An antibody Fv against plastocyanin: design review

Target, plastocyanin from Hyphomicrobiales: MSVLPRLCLAAGLSLMGTAASAATIEVTIEQLTFKPAVVTARPGDTILWRNKDVMDHTATSKGNFDVVIPSGKSGSTVVKNSGSFDYDCRYHPNMKGRIEVGR

Starting Fv: VH: EVQLVQSGAEVKKPGESLKISCKGSGYTFTDYKIGWVRQMPGKGLEWMGDISPEHDVSYYSEKFKVQVTISADKSISTAYLQWSSLKASDTAMYYCARAKPDSTMPYDYWGQGTLVTVSS VL: DIVMTQTPLSLSVTPGQPASISCRSSQSLLSDNGIILLHWYLQKPGQSPQLLIYEASNRAEGVPDRFSGSGSGTDFTLKISRVEAEDVGVYYCMQTIQRPLTFGQGTKVEIK

Modelled complex:
Amino acid sequence: MSVLPRLCLAAGLSLMGTAASAATIEVTIEQLTFKPAVVTARPGDTILWRNKDVMDHTATSKGNFDVVIPSGKSGSTVVKNSGSFDYDCRYHPNMKGRIEVGR
Amino acid sequence: EVQLVQSGAEVKKPGESLKISCKGSGYTFTDYKIGWVRQMPGKGLEWMGDISPEHDVSYYSEKFKVQVTISADKSISTAYLQWSSLKASDTAMYYCARAKPDSTMPYDYWGQGTLVTVSS
Amino acid sequence: DIVMTQTPLSLSVTPGQPASISCRSSQSLLSDNGIILLHWYLQKPGQSPQLLIYEASNRAEGVPDRFSGSGSGTDFTLKISRVEAEDVGVYYCMQTIQRPLTFGQGTKVEIK
């Protein structure tokens, strides 16, 4: 009755701790600009774009993600791999951003 | 040929309801937002709000957000401006106009206007 | 809300002479990306507004080259190099940098 129940509880807590480590990193779209333009993230984090502009935008990195963010709406993606990911808006190519994914 | 054709002039009494329309043709209706602009007699232009028919999302100027409802029926390429209870101060010309939501271009095509007269 | 102020409110011009209309905004219309979100419309008598100039200085399709726009930040100018009879009406500046969209009060241009 002694050690096995506590070991099961400890294993369960370990699994819950892993889920709590993921973060949401917010990027505001305003005045045809990603704010901040450069964000840092870790694999498993969510990038959340909030579009405050009058126009629709995208956050697009060819081969990696293409998130459409209508005016007044939000869009998101989960970053899975470490690396440096440049992106822009397909409608406004001078709108540039970058996600630096560490590990 | 791009056209925005609005419903005809209206003569109403205070307290009556009204729904005016703006039908788009000659383009893909859901590719554009429709804005509504008021012009009171002898006065300038006032933005009332807009709608994205594709996303069914409306935005209102604070001045108008409890006064009117903006809606669209994309199946018949039509946007609407609606009052539940008209006031004499609602007497004005009302224009619809379109803008491409993925562009920095402003309203490029306008409807012919709908004159609404509200008098007792 | 961004307040748009036009001067003059009325302008009487001899045919063939230049005209100039000023628009001033209460906040910058130069986006952080460098795009200027200030536009000009003409409303001829009895007609709907028509786009003349977009993004401060670009003529819309079919607009004669006697119309030109300039300015940045908070101060903008529309110029007509030689006013013609068909140019009569009310000119409006409009900003699209933020909601609500706002217009200037209008400048009425007449021929004398």
């Amino acid at each position: 009755m002694s050690v096995l129940p506590r070991l099961c509880l400890a294993a369960g807590l370990s699994l819950m701790g892993t889920a709590a480590s993921a973060a949401t990193i917010e990027v505001t779209i305003e005045q045809l600009t990603f704010k901040p333009a450069v964000v840092t993230a870790r694999p498993g984090d969510t990038i959340l774009w909030r579009n405050k502009d009058v126009m629709d935008h995208t956050a697009t990195s060819k081969g990696n993600f293409d998130v459409v963010i209508p005016s007044g709406k939000s869009g998101s993606t989960v970053v899975k791999n470490s690396g440096s990911f440049d992106y822009d808006c397909r409608y406004h190519p001078n709108m540039k951003g970058r996600i630096e994914v560490g590990r | 040929e791009v056209q925005l054709v609005q419903s005809g002039a209206e003569v109403k009494k205070p307290g009556e309801s009204l729904k005016i329309s703006c039908k788009g043709s000659g383009y893909t209706f859901t590719d554009y937002k429709i804005g509504w602009v008021r012009q009171m007699p002898g006065k300038g232009l006032e933005w009332m709000g807009d709608i994205s028919p594709e996303h069914d999302v409306s935005y209102y100027s604070e001045k108008f957000k409890v006064q009117v409802t903006i809606s669209a029926d994309k199946s018949i390429s039509t946007a609407y401006l609606q009052w539940s209870s008209l006031k004499a101060s609602d007497t004005a010309m009302y224009y619809c106009a379109r803008a491409k939501p993925d562009s920095t271009m402003p309203y490029d095509y306008w409807g012919q206007g709908t004159l609404v007269t509200v008098s007792s | 809300d961004i307040v748009m102020t036009q001067t003059p409110l009325s302008l009487s011009v001899t045919p063939g002479q230049p005209a100039s209309i000023s628009c001033r905004s209460s906040q910058s219309l130069l986006s952080d990306n460098g795009i200027i979100l200030l536009h000009w419309y003409l409303q001829k008598p009895g007609q709907s507004p028509q786009l003349l100039i977009y993004e401060a200085s670009n003529r819309a399709e079919g607009v004669p080259d006697r119309f030109s726009g300039s300015g940045s930040g908070t101060d903008f100018t529309l110029k007509i190099s030689r006013v013609e009879a068909e140019d009569v009406g009310v000119y409006y500046c409009m900003q699209t940098i933020q909601r609500p969209l706002t217009f200037g009060q209008g400048t009425k241009v007449e021929i004398k």

The site is mostly loops. Target Q31, L32, K35 and N94 meet the first CDR loop of the light chain (LC). The heavy chain (HC) reaches target M55, D56, Y91 and H92 with its third CDR, and P70 and K73 with its second. Both chains touch target V54 and S71.

Binder residues carry HC or LC, and unprefixed residues are the target's. Numbering is sequential along each chain. All structures and outcomes here are computed predictions, not measurements.

Design 1. The swaps are D to Y at HC position 102 and, in the LC, S to Q at 31, N to F at 33 and R to L at 99. For predicted binding, the set is highly detrimental relative to the start. Originally HC D102 contacts Y91 and H92, LC S31 touches Q31, LC N33 hydrogen-bonds to the backbone of Q31, L32 and N94, and LC R99 bridges V54 and S71. The variant cannot be placed reliably, and no single swap can be blamed.

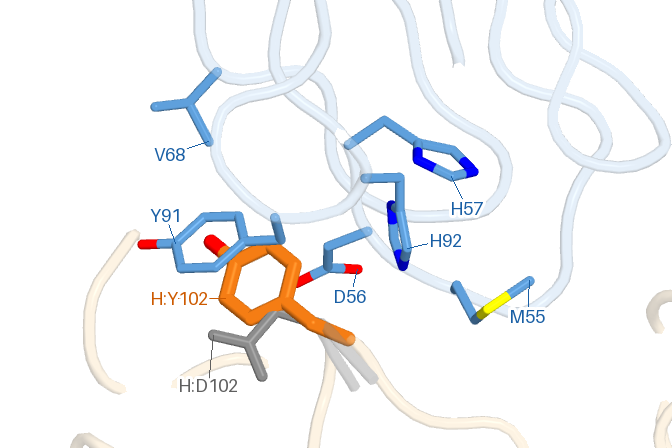
D to Y at HC 102 near target Y91 and H92, with the old side chain gray, the new one orange and target residues blue. In every panel, a dashed line is a polar contact in that particular model; only those that persist from model to model count as bonds in the text.

Design 2. R to K at LC position 99 brings a steep decline in predicted affinity from the start. Arginine lies against V54 and hydrogen-bonds to S71, while lysine yields no dependable complex. Positive charge alone therefore seems insufficient, and arginine's reach or flat guanidinium group may matter.

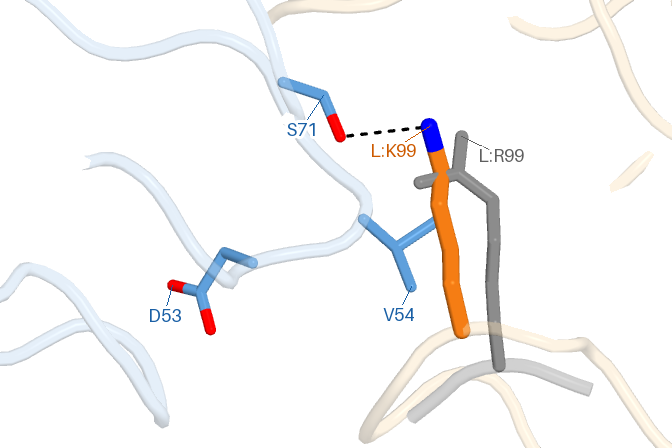
R to K at LC 99, with target D53, V54 and S71.

Design 3. This combines S to E at HC position 103 with three LC swaps: S to Q at 31, N to L at 33 and I to L at 35. Modelled binding is much weaker. Beforehand, HC S103 only grazes M55 and H92, while the LC residues cover Q31 and L32. The new contacts are uncertain, but leucine at LC 33 cannot make side-chain hydrogen bonds, which is one possible cause.

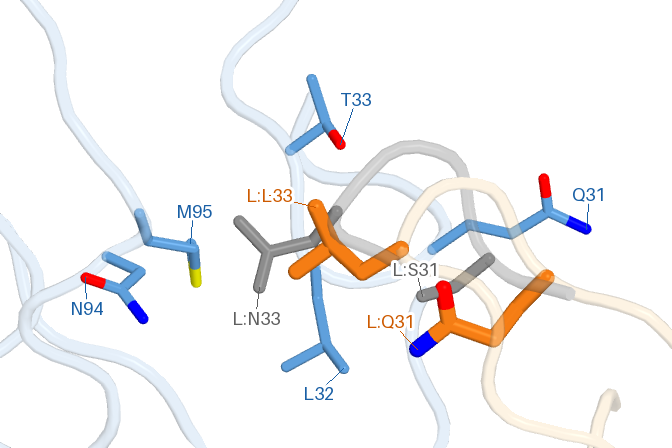
N to L at LC 33 and S to Q at LC 31, with target Q31, L32 and N94.

Design 4. The variant with N to H at LC position 33 is predicted to lower affinity sharply. No trustworthy arrangement emerges, although histidine is also polar. Its ring probably cannot fit where the small asparagine amide meets the backbone of L32 and N94.

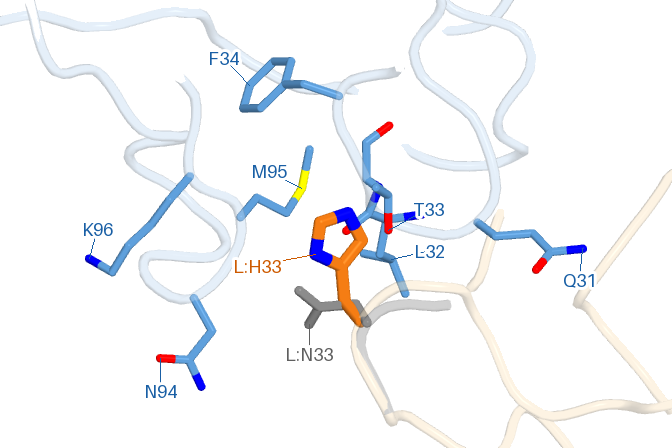
N to H at LC 33, laid onto the earlier pose beside target Q31, L32 and N94.

Design 5. As far as predicted binding goes, I to F at LC position 97 is neutral, and it is not kept. Both side chains rest on Q31, so the ring appears to fit without finding another partner.

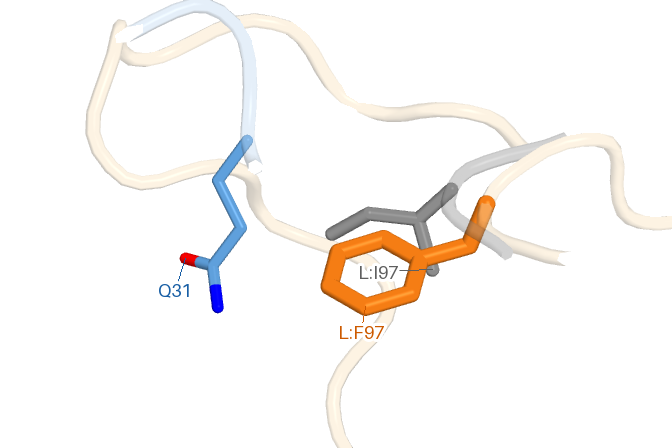
I to F at LC 97, with target Q31.

Design 6. R to N at LC position 99 gives a decline in computed affinity. The shorter asparagine only brushes D53, V54 and S71, giving up arginine's packing and hydrogen bond. HC Y59 also loses its bond to the S71 backbone, which suggests that arginine helps seat both chains.

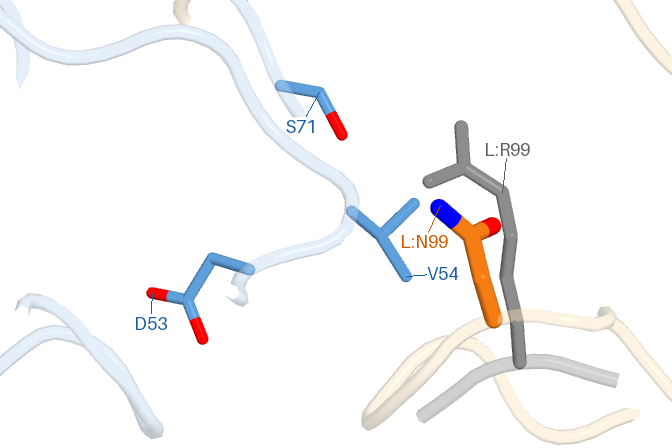
R to N at LC 99, with target D53, V54 and S71.

Design 7. The LC takes S to N at position 31, N to W at 33, T to F at 96 and I to Y at 97. Binding afterwards is expected to be far weaker. The old residues mainly engage Q31 and L32, with LC T96 just reaching V54. The added rings may crowd this surface, but the complex is too uncertain to show it.

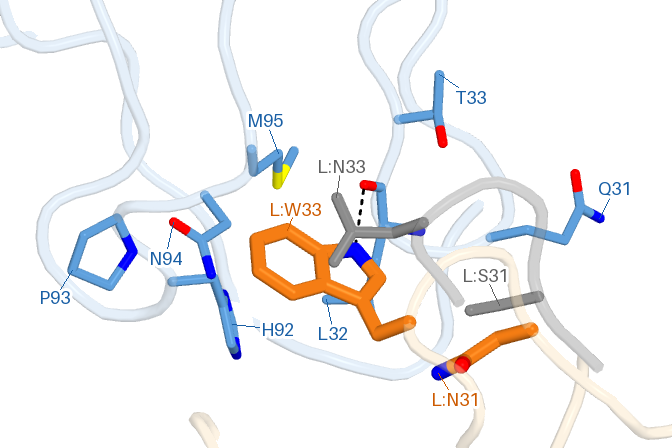
N to W at LC 33 and S to N at LC 31, with target Q31, L32 and N94.

Design 8. Pairing H to M at HC position 55 with N to Y at LC position 33 is predicted to lower affinity greatly. It removes a ring from P70 and an amide from beside the L32 backbone, and the Fv finds no convincing position. Either swap could be responsible.

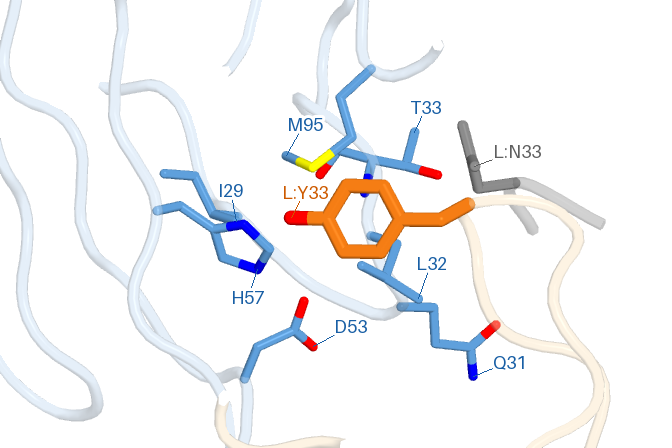
N to Y at LC 33, laid onto the earlier pose near target Q31, L32 and T33.

Design 9. For modelled binding, P to S at HC position 101 is beneficial, and this replaces the start as the best design so far. Serine keeps the main-chain hydrogen bond with D56 but loses proline's packing there, and LC I35 leaves L32. These contacts do not explain the gain.

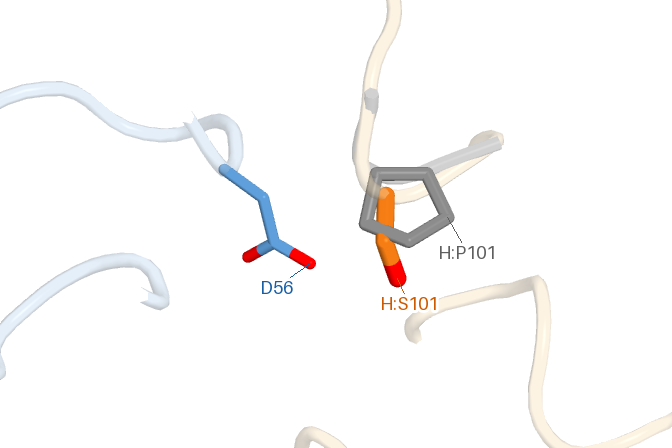
P to S at HC 101, with target D56.

Design 10. D to T at HC position 102 improves predicted affinity over design 9 and is carried forward. Both residues lie against Y91 and bond to H92 through their own backbone. An uncharged side chain with a methyl group may suit the aromatic neighbour better than a carboxylate does.

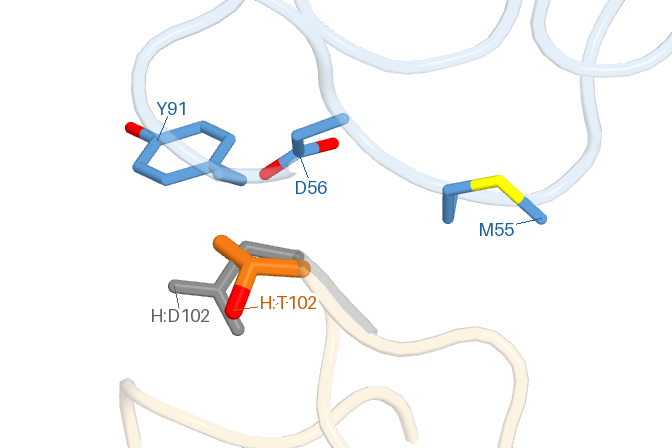
D to T at HC 102, with target M55, D56 and Y91.

Design 11. The swaps are Y to T at HC position 59 and, in the LC, N to M at 33, I to H at 97 and R to M at 99. Computed binding is much weaker than in design 10. The methionines still touch L32 and V54 but lose their predecessors' hydrogen bonds. HC T59 drops the bonds to the S71 and G72 backbone, and LC H97 scarcely reaches Q31. The combined polar losses plausibly outweigh a new bond from HC S101 to D56.

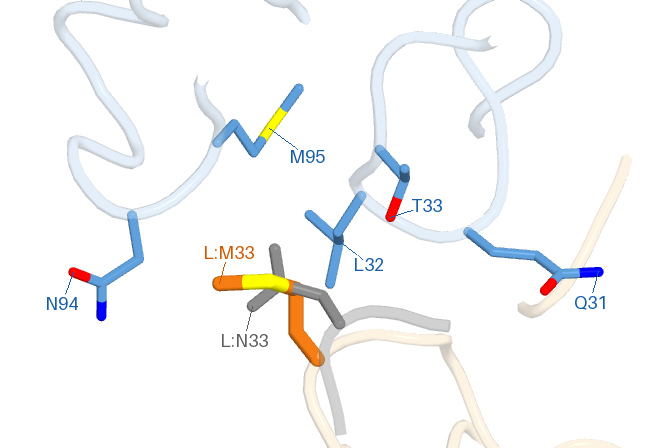
N to M at LC 33, with target Q31, L32 and N94.

Design 12. The variant with H to Y at HC position 55 is predicted to preserve affinity, so design 10 stays. Tyrosine keeps the P70 contact but loses histidine's hydrogen bond to D56, suggesting that the ring matters more than that bond.

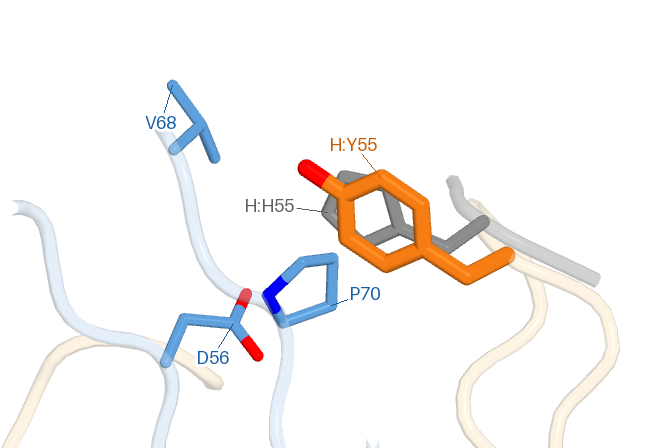
H to Y at HC 55, with target D56, V68 and P70.

Design 13. The HC takes K to Y at position 33, H to Y at 55, V to I at 57 and S back to P at 101. The set is beneficial for predicted binding and becomes the best design so far. Where HC K33 bonds to the V54 backbone, HC Y33 bonds to D56 and lies against D56 and S71. HC Y55 and HC I57 keep the contacts with P70 and K73, and HC P101 again rests on D56. HC M105 gains V54 and M55 and HC S103 bonds to H92, while HC T104 leaves L32. Fuller packing around V54 to D56 may explain the gain, though no swap can be credited alone.

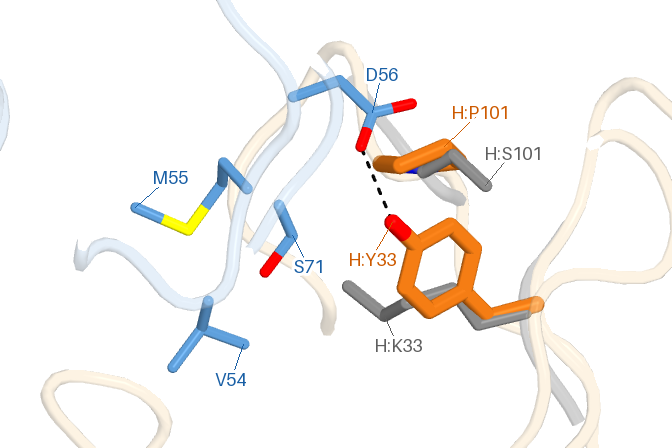
K to Y at HC 33 and S to P at HC 101, with target V54, D56 and S71.

Design 14. D to T at LC position 32, with L to Y at LC position 101, brings a large drop in expected affinity from design 13. Threonine cannot replace aspartate's salt bridge to K35, and tyrosine may be too large where leucine meets V54. Without a reliable structure, both remain guesses.

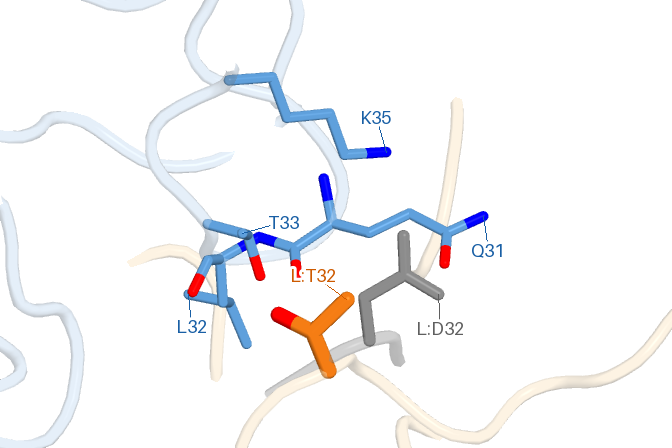
D to T at LC 32, laid onto the earlier pose beside target Q31 and K35.

Design 15. After Y to M at HC position 55, predicted binding is far weaker. Methionine still touches P70, but HC Y33 loses its packing against D56. A rigid ring, whether histidine or tyrosine, may support this region in a way that a flexible chain cannot.

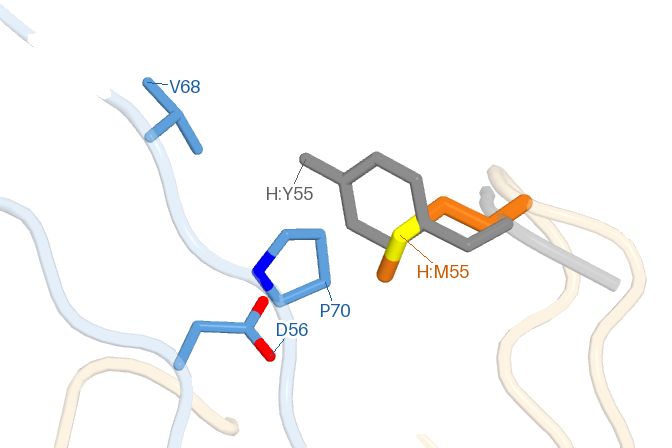
Y to M at HC 55, with target D56, V68 and P70.

Design 16. The variant with E to R at HC position 54 and Y to S at HC position 59 is predicted to enhance affinity over design 13, and both swaps are kept. Neither new residue holds a lasting target contact, and tyrosine's bond to the S71 backbone disappears. However, HC I57 now reaches P70, and LC R99 bonds to the V54 backbone. The benefit seems indirect, perhaps through altered charge or room to settle, and the swaps cannot be separated.

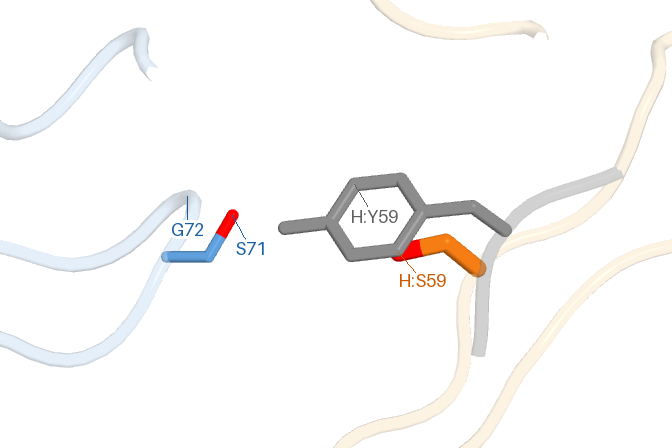
Y to S at HC 59, with target S71 and G72.

Design 17. For modelled binding, L to F at LC position 37 is highly detrimental relative to design 16. Leucine only skims L32, whereas phenylalanine presses on L32 and M55, and LC L101 loses V54. The ring may wedge the neighbouring surfaces apart.

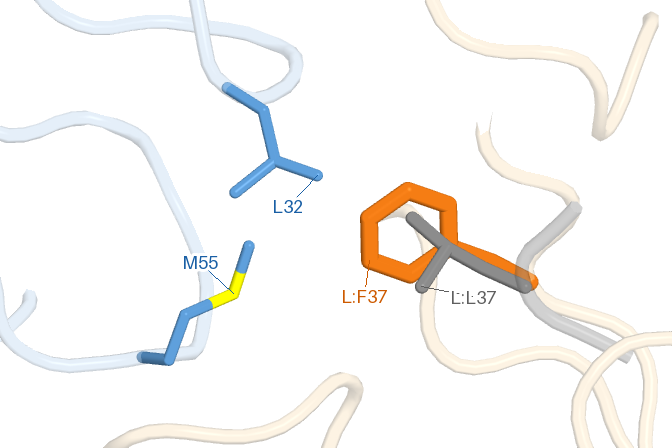
L to F at LC 37, with target L32 and M55.

The best design overall is design 16, with a confidently modelled interface and far better predicted binding than the start. Its LC is unchanged, and it carries HC Y33, HC R54, HC Y55, HC I57, HC S59 and HC T102.

Final Fv: VH: EVQLVQSGAEVKKPGESLKISCKGSGYTFTDYYIGWVRQMPGKGLEWMGDISPRYDISSYSEKFKVQVTISADKSISTAYLQWSSLKASDTAMYYCARAKPTSTMPYDYWGQGTLVTVSS VL: DIVMTQTPLSLSVTPGQPASISCRSSQSLLSDNGIILLHWYLQKPGQSPQLLIYEASNRAEGVPDRFSGSGSGTDFTLKISRVEAEDVGVYYCMQTIQRPLTFGQGTKVEIK

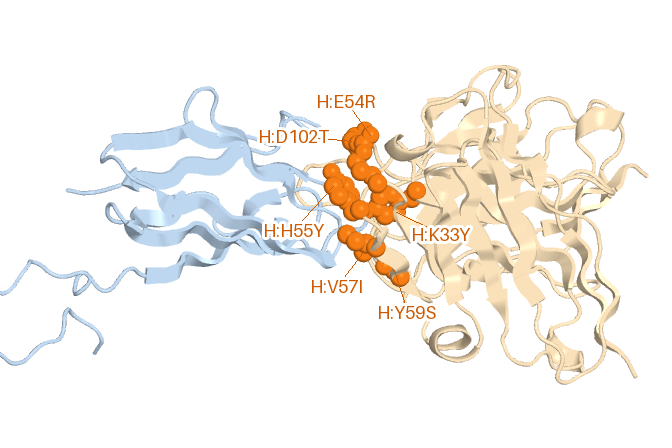
The whole final complex, with the target pale blue, the binder pale orange and side chains that differ from the start as orange spheres.

On the LC side, the predictions favor precise polar contacts: asparagine at LC 33 against the L32 backbone, and arginine at LC 99 spanning V54 and S71. Every design replacing either fares worse, single swaps included. LC D32 opposite K35 and LC L101 on V54 also seem worth keeping, though they are only tested together. LC 97 accepts isoleucine or phenylalanine.

On the HC side, the predictions favor a ring at HC 55 against P70, threonine over aspartate at HC 102 beside Y91, and a main-chain bond from HC 101 to D56, which serine and proline both supply. HC Y33 on D56, HC I57 on K73 and the pair HC R54 and HC S59 are supported only in combination. The predictions argue against methionine at HC 55, phenylalanine at LC 37, larger residues at LC 33 and even lysine at LC 99.